# Editing a helical minibinder against a bacterial signal transduction protein

An arginine stood out on one loop of the target, a bacterial signal transduction protein, offering both a positive charge and a long hydrocarbon stem to pack against. Nearby lay exposed loop backbone and a largely hydrophobic helical surface with acidic residues at its edge. The binder was a helical miniprotein of 94 residues. Every structure and change in binding described here was predicted, not measured.

Target sequence: MKDVMTSNPACCAPDTPLPEVARMMEQHDCGCIPVVEDQDSKKPVGMITDRDIALRGVAQGKDVRSMSARDCMSTSVVTVTPEDSVDDCCKAMEDNQVRRVAVVDHQGGCCGMVSQADVALDTSGKVGQVVREVSQPTDSASNVPGQ

Starting binder sequence: GSEEAEAEFAAFWLLLLEELGHSALLLVPINATLFELVETYDSFEEFFARFREFFERLAEEYGERRFRRVRRLFREDPELFERFFRRVWERYRS

Predicted complex (target, then binder):
């Protein structure tokens, strides 16, 4: 996973205000931020996405100025290690029905994050390359007649 | 009643979420600004005027293509949007 992961992702605390979480997402061009117990340990306690904020905050008519990452985050954090294989990571995502996993070191600190898309793009030298090309937006896929 | 107002409020935000592509980056500043404007101004008219100014600045910053449908809706049915934001004003001040 070390070669596939986003290394040293921006992390927030459970009490990080939602406006600050959204600014971090814009600043780092990401849609998901690990929520860690503290910045020293970086032990993951949740993950928060832009969709979580939209559905659990804004769409509920709540004042996001008074909300924090804890109020919208998912607390079921799936983890892998940098030494885990791509296949191990895919199995973890499938078994837990998640599209993103945190990468933790042997001290339990978050050192990376992996999305389902990251895994799909990295397996380009094998049969997975054909699957990824077919998995591009279907309207842009052209099939050659006669095969 | 208030149950009907709550349902209408949630439905509008879900429609707006879909129009803006489900981006918290856009919905968070919109939500925060609405609450700030409700707290700052004593009249709906000032609140609504300032919200429209903010929305236009946001559209300029993030590109007019993403906001084209929402801006068209404001133009084509201004009374509908005014009624909705009057409910927002009343709800958020309560």
């Amino acid at each position: 996973m070390k070669d596939v992961m986003t290394s040293n992702p921006a992390c927030c605390a459970p009490d990080t205000p939602l406006p600050e979480v959204a600014r971090m997402m814009e600043q780092h061009d990401c849609g998901c931020i690990p929520v860690v117990e503290d910045q020293d340990s970086k032990k993951p306690v949740g993950m928060i996405t832009d969709r979580d904020i939209a559905l659990r905050g804004v769409a509920q008519g709540k004042d996001v100025r008074s909300m924090s990452a804890r109020d919208c985050m998912s607390t079921s954090v799936v983890t892998v290690t940098p030494e885990d294989s791509v296949d191990d990571c895919c199995k973890a995502m499938e078994d837990n029905q998640v599209r993103r996993v945190a990468v933790v070191d042997h001290q339990g600190g978050c050192c990376g994050m992996v999305s389902q898309a990251d895994v799909a793009l990295d397996t380009s030298g094998k049969v997975g390359q054909v699957v990824r090309e077919v998995s591009q937006p279907t309207d842009s896929a052209s099939n050659v007649p006669g095969q | 009643g208030s149950e009907e107002a709550e349902a209408e409020f949630a439905a509008f935000w879900l429609l707006l979420l879909e129009e803006l592509g489900h981006s918290a980056l856009l919905l968070v500043p919109i939500n925060a600004t609405l609450f700030e404007l409700v707290e700052t101004y004593d009249s709906f008219e000032e609140f609504f005027a300032r919200f429209r100014e903010f929305f236009e600045r946001l559209a300029e910053e993030y590109g007019e293509r993403r906001f084209r449908r929402v801006r068209r809706l404001f133009r084509e049915d201004p009374e509908l949007f005014e009624r909705f934001f009057r409910r927002v004003w009343e709800r958020y001040r309560s």

At the start, the binder's first helix lay against target Ala54, Leu55, Val58, Ala59 and Gly61. Its second helix ran from target Asp50 and the helix bearing Ala22 to the loop spanning Lys62 to Arg65. Each design was made from the running best and compared with it.

## Design 1: W13L, A24N and F35E

I'd call this trio a loser for predicted binding, by a wide margin. In the starting binder, Trp13 had covered target Val58 and Ala59, Ala24 had sat against Asp50, and Phe35 had rested on Lys62 and Asp63. The variant could not be placed reliably, so there were no new contacts to inspect. Leucine offers less surface than tryptophan, and a glutamate near target Asp63 might be repelled, but no single edit could be blamed.

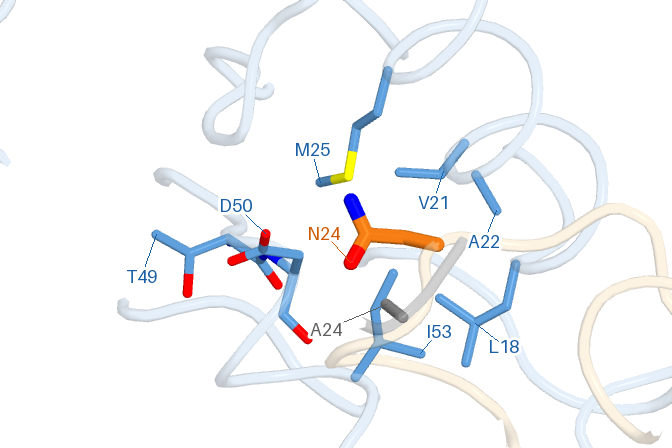
Binder edit A24N laid onto the earlier pose, with the old side chain gray, the new one orange, and target residues including Met25, Asp50 and Ile53 blue. These views use one predicted model apiece and draw its polar contacts as dashes; the text goes by what most predictions agree on, which may be fewer bonds.

## Design 2: F9Y and N31F

What these edits did to modelled binding was weaken it severely. Binder Phe9 had lain on target Gly61, while Asn31, in the second helix, had nestled against Val58 and Val64 and hydrogen-bonded to the backbone of Lys62 and Val64. No dependable arrangement emerged for the variant. A phenyl ring cannot make those bonds and needs more room than an amide, so I suspected N31F.

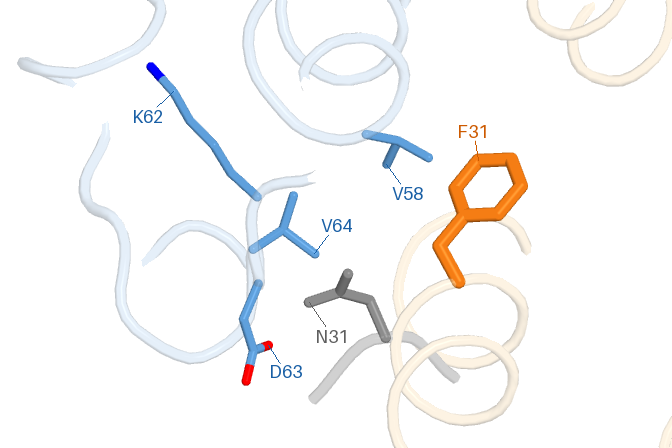
Binder edit N31F beside target Val58, Lys62, Asp63 and Val64.

## Design 3: A10M, V28M and N31I

By the model's reckoning, this variant was a far weaker binder than the running best. Binder Ala10 had only grazed target Ala59, whereas Val28 had fitted against Pro19 and Ala22. Both became longer, and Asn31 traded its amide for a branched hydrocarbon. Crowding or lost hydrogen bonds could explain the result, though the complex was too uncertain to show either.

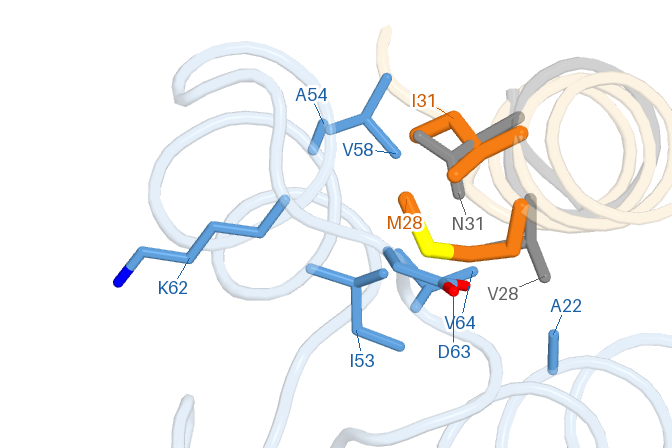
Binder edits N31I and V28M laid onto the earlier pose, near target Ala22, Ile53, Val58 and Val64.

## Design 4: R83E and F84I

So here was the deal with this variant: it was predicted to bind about the same. Both positions lay in the binder's fifth helix, and neither kept a lasting contact with the target before or after. That probably explained why even a charge reversal mattered so little. The starting binder remained the running best.

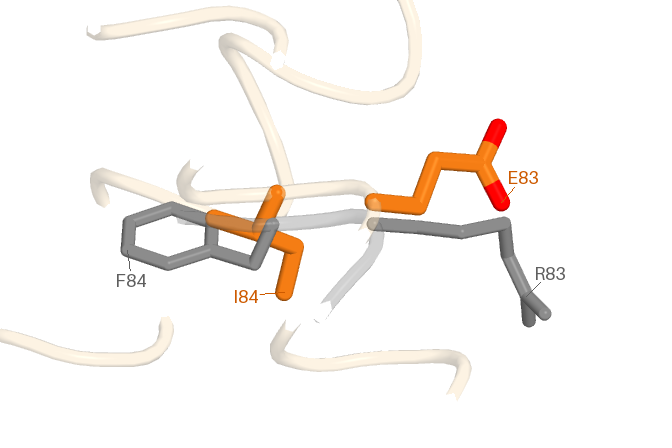
Binder edits R83E and F84I, with the old binder laid onto the new pose and no target residue close enough to draw.

## Design 5: L17F and N31R

I'd call this pair a heavy loser for computed binding. Leu17, in the binder's first helix, had met target Ala54 and Leu55, a good hydrophobic match. The variant found no convincing seat on the target. Arginine can donate hydrogen bonds, but it may have been too long to make them where binder Asn31 had, and the rigid ring at position 17 could have added to the trouble.

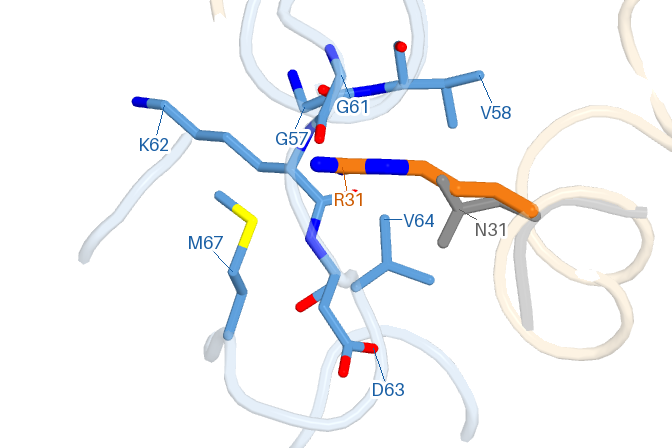
Binder edit N31R laid onto the earlier pose, near target Val58, Gly61, Lys62, Asp63 and Val64.

## Design 6: F9Y and E39Y

What this pair did to predicted binding was weaken it. Binder Tyr9 lay on target Gly61 just as phenylalanine had. Binder Glu39, however, had formed a salt bridge with target Arg65, despite the like charge of Asp63 nearby, and Tyr39 only brushed those residues. The lost salt bridge seemed the likelier cost. Since F9Y appeared here with a smaller penalty, my suspicion of N31F in design 2 also grew.

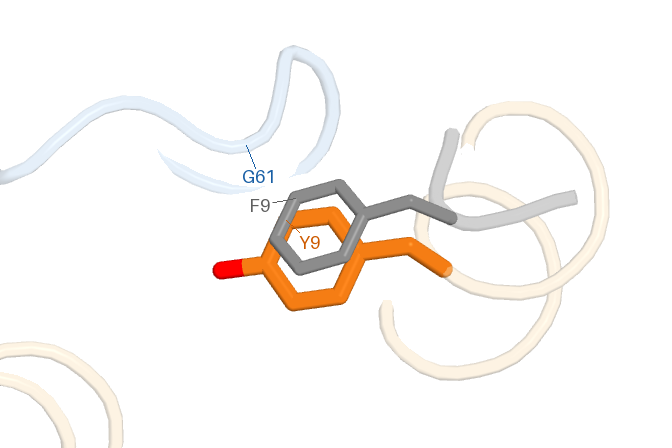
Binder edit F9Y beside target Gly61.

## Design 7: W13M, V28F and F35D

The model made this variant a much weaker binder than the running best. Its position on the target was unresolved, leaving only the old contacts to reason from. The edits took the binder's broad indole off target Val58 and Ala59, put a bulky ring where valine had met Pro19 and Ala22, and brought an acid toward Asp63. Any of these could have hurt.

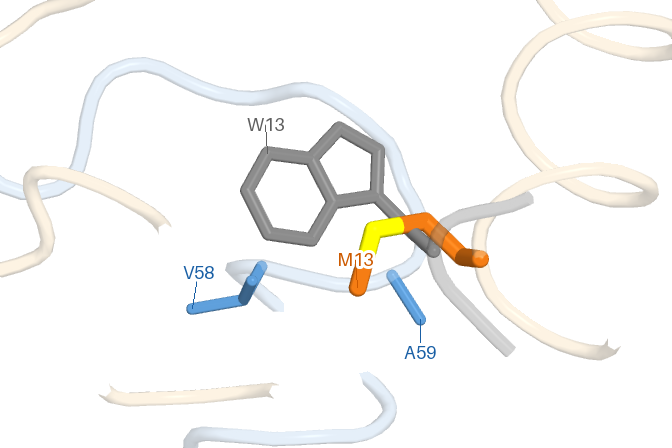
Binder edit W13M laid onto the earlier pose, beside target Val58 and Ala59.

## Design 8: L27A, N31F and F35W

The deal with this variant was that it was expected to bind far worse. Binder Leu27 and Asn31 had both leaned on target Val58, with Phe35 farther along the loop at Lys62 and Asp63. No trustworthy complex came out. Trimming one side chain while enlarging the others may have spoiled the second helix's fit to the target.

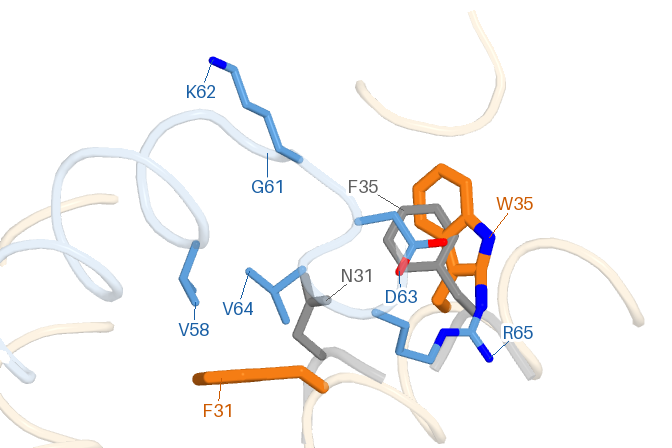
Binder edits N31F and F35W beside target Val58 and the loop from Gly61 to Arg65.

## Design 9: A24R and Y92E

I'd call these edits neutral for predicted binding. Binder Arg24 kept alanine's contact with target Asp50 and added a salt bridge to it. In the fifth helix, Glu92 gave up tyrosine's faint touch on target Gly61, while binder Arg91 gained a hydrogen bond to that glycine's backbone. The new bonds brought no evident net benefit, perhaps because polar groups must shed water to pair. Neither edit was kept.

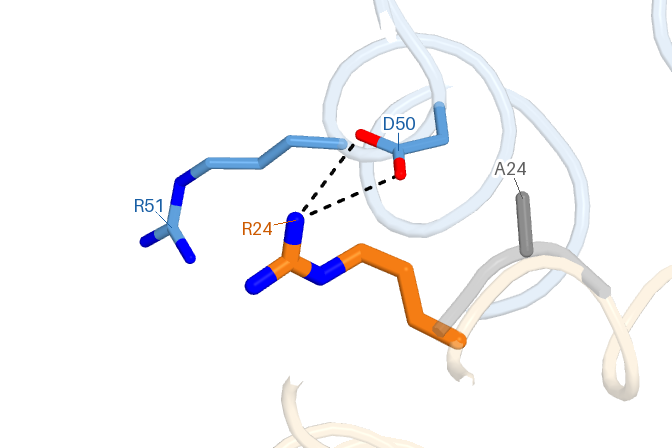
Binder edit A24R near target Asp50 and Arg51, with the old binder laid onto the new pose.

## Design 10: V28Q and R91N

What these edits did to computed binding was weaken it sharply. The variant had no reliable placement. In the running best, Arg91 had made no persistent target contact, whereas Val28 had sat on target Pro19 and Ala22. I therefore suspected V28Q, which put a longer, polar side chain against a small nonpolar patch.

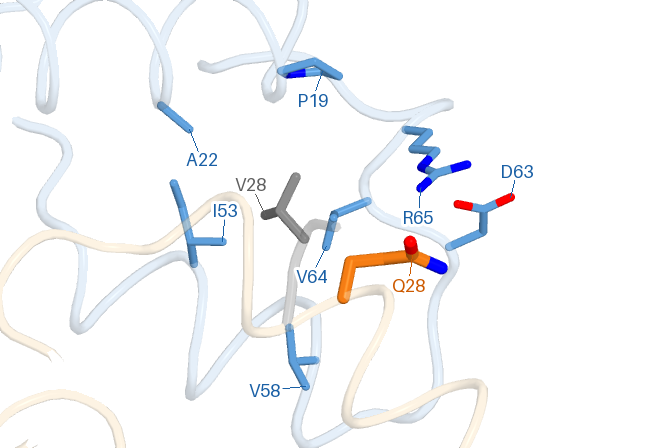
Binder edit V28Q among target residues including Pro19, Ala22, Ile53 and Val64.

## Design 11: L17W and N31Y

By the model's reckoning, this was a far weaker binder than the running best. Large aromatics replaced binder Leu17, which had faced target Ala54 and Leu55, and Asn31, which had bonded to the loop backbone. Where they would sit remained uncertain. Phenylalanine, isoleucine, arginine and tyrosine at position 31 had now all accompanied large losses, suggesting limited room there, although none was tested alone.

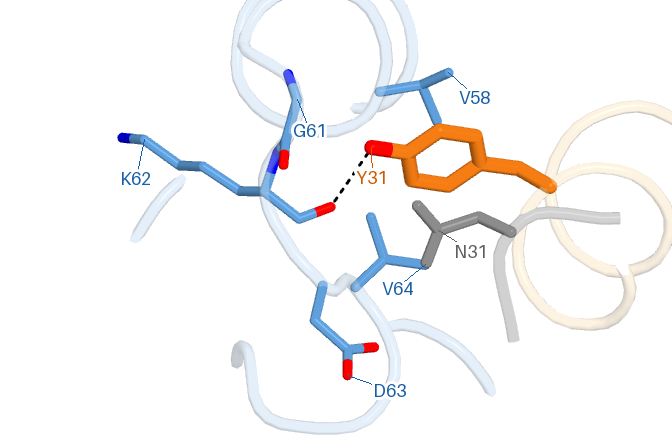
Binder edit N31Y beside target Val58 and the loop from Gly61 to Val64.

## Design 12: L25F, A32M and R91V

Here was the deal with this variant: it was predicted to bind better. Binder Ala32 had touched target Arg65, and the longer Met32 kept that contact while reaching Pro19. Phe25 rested on target Glu26 alone, where leucine had also met Ala22 and Met25. Val91, like the arginine before it, made no lasting contact. Elsewhere, binder His22 settled against target Ala54, and Tyr92 against Gly61.

A flexible methionine bridging the proline ring and the arginine's stem was an attractive explanation, but the edits were never separated. All three were carried forward in the new running best.

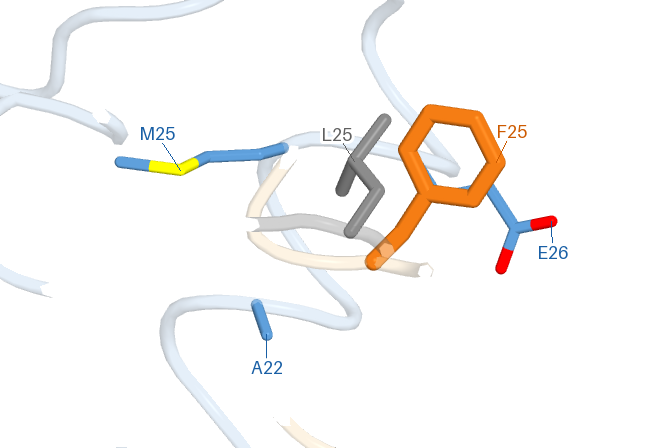
Binder edit L25F beside target Ala22, Met25 and Glu26.

## Design 13: S23N and F35I

I'd call this pair a winner for modelled binding. Ser23, in a binder loop, had skimmed target Asp50, and Asn23 held no regular contact. Phe35 had lain on target Lys62 and Asp63, while Ile35 met Asp63 and Arg65.

The whole binder also shifted. Its Phe9 gained target Ala59, Leu17 gained Arg51, and Phe25 gained Ala22. In exchange, binder His22 left Ala54, Val28 left Val64, and Asn31 lost its hydrogen bond to the Lys62 backbone. The compact isoleucine may have allowed a better overall fit, though the loop edit could have contributed. Both edits joined the running best.

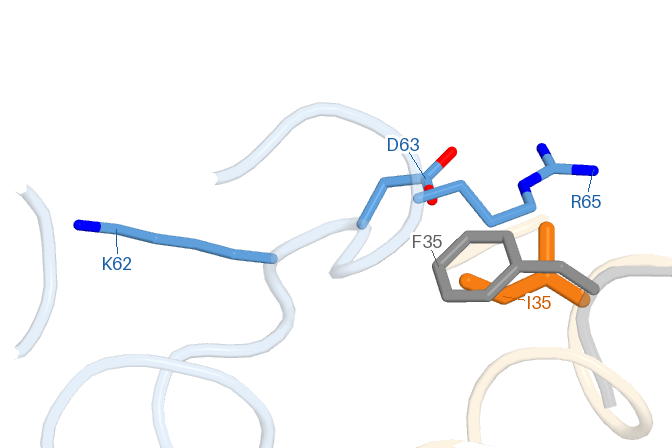
Binder edit F35I near target Lys62, Asp63 and Arg65, with the old binder laid onto the new pose.

## Design 14: L17W and T40E

What these edits did to predicted binding was weaken it. Binder Trp17 kept leucine's contacts with target Arg51 and Ala54 and extended to Asp50, while position 40 stayed off the interface. Target Ile53 lost binder Val28 and met Ala24 instead, and binder Leu27 gained Val58. The indole may have nudged the second helix into a poorer fit, so that touching more of the target did not help. Neither edit was retained.

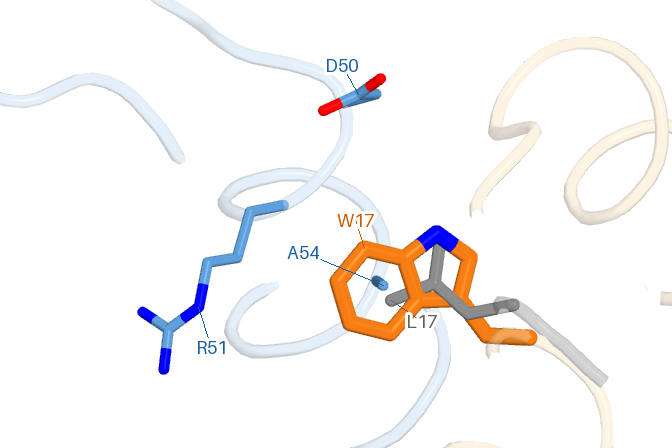
Binder edit L17W near target Asp50, Arg51 and Ala54, with the old binder laid onto the new pose.

## Design 15: W13M, L17W and Y92F

As the model had it, this variant was a much weaker binder than the running best. Binder Trp13 had covered target Val58 and Ala59 and hydrogen-bonded to the Val58 backbone; Met13 kept only the packing against Val58. Binder Tyr92 had by now come to lie on target Gly61 and Lys62, bonding to the Lys62 backbone, but Phe92, lacking the hydroxyl, scarcely reached Gly61.

Trp17 again extended to target Asp50, and Ile53 again exchanged binder Val28 for Ala24. Binder Leu14 gained target Ala59, apparently too little to offset the losses.

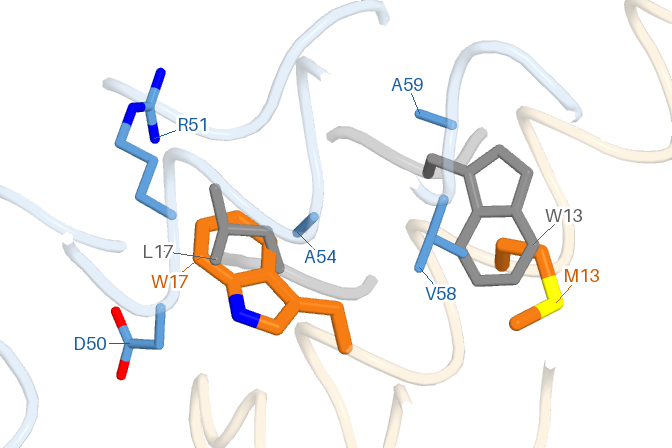
Binder edits L17W and W13M beside target Asp50, Arg51, Ala54, Val58 and Ala59.

## Design 16: L17W and Y92F

The deal with this variant was that its computed binding was worse. Binder Trp17 met target Arg51 and Ala54, as leucine had, and Phe92 stayed on Gly61 but lost both packing and hydrogen bonding to Lys62. Target Ile53 once more swapped binder Val28 for Ala24, and binder Met32 gained Val64. Design 15 differed only by W13M and suffered a larger loss, which supported a real contribution from Trp13 in this background.

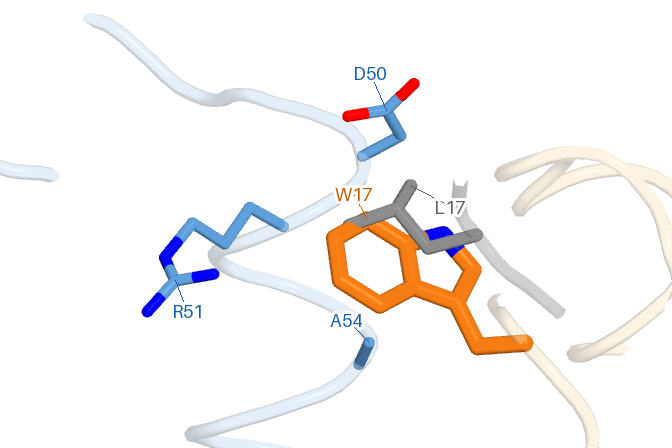
Binder edit L17W beside target Asp50, Arg51 and Ala54.

## The overall best: S23N, L25F, A32M, F35I and R91V

Design 13 was the overall best, with a confidently modelled interface and far better predicted binding than the start. In that complex, binder Val91 also touched target Gly61, and Tyr62, in the third helix, hydrogen-bonded to target Glu26.

Final binder sequence: GSEEAEAEFAAFWLLLLEELGHNAFLLVPINMTLIELVETYDSFEEFFARFREFFERLAEEYGERRFRRVRRLFREDPELFERFFRRVWEVYRS

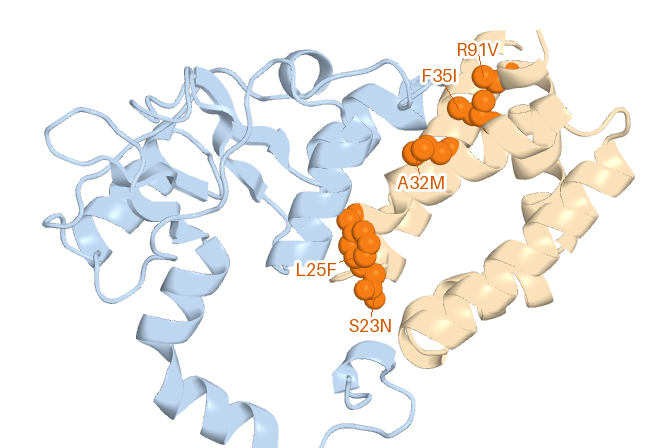
The whole final complex, with the target pale blue, the binder pale orange, and side chains that differ from the start as orange spheres.

On the binder's first helix, the predictions favored tryptophan at 13, to cover target Val58 and Ala59 and bond to the backbone, and leucine over an aromatic at 17, against Arg51 and Ala54. On the second helix, they favored compact residues in the middle: valine at 28 against target Pro19, Ala22 and Ile53, and asparagine at 31 against Val58 and Val64. Around target Arg65, the preferred combination was hydrophobic packing from binder Met32 and Ile35 with a salt bridge from Glu39. Binder Phe25 on the target's Ala22 helix and Tyr92 at the Lys62 backbone completed the surface.

The predictions disfavored designs that enlarged binder positions 17, 28 or 31, shrank Trp13, placed an acid at 35 near target Asp63, replaced Glu39 with tyrosine, or removed the Tyr92 hydroxyl once it had engaged the loop. Because the edits came in groups, most of these preferences remained inferences about individual residues.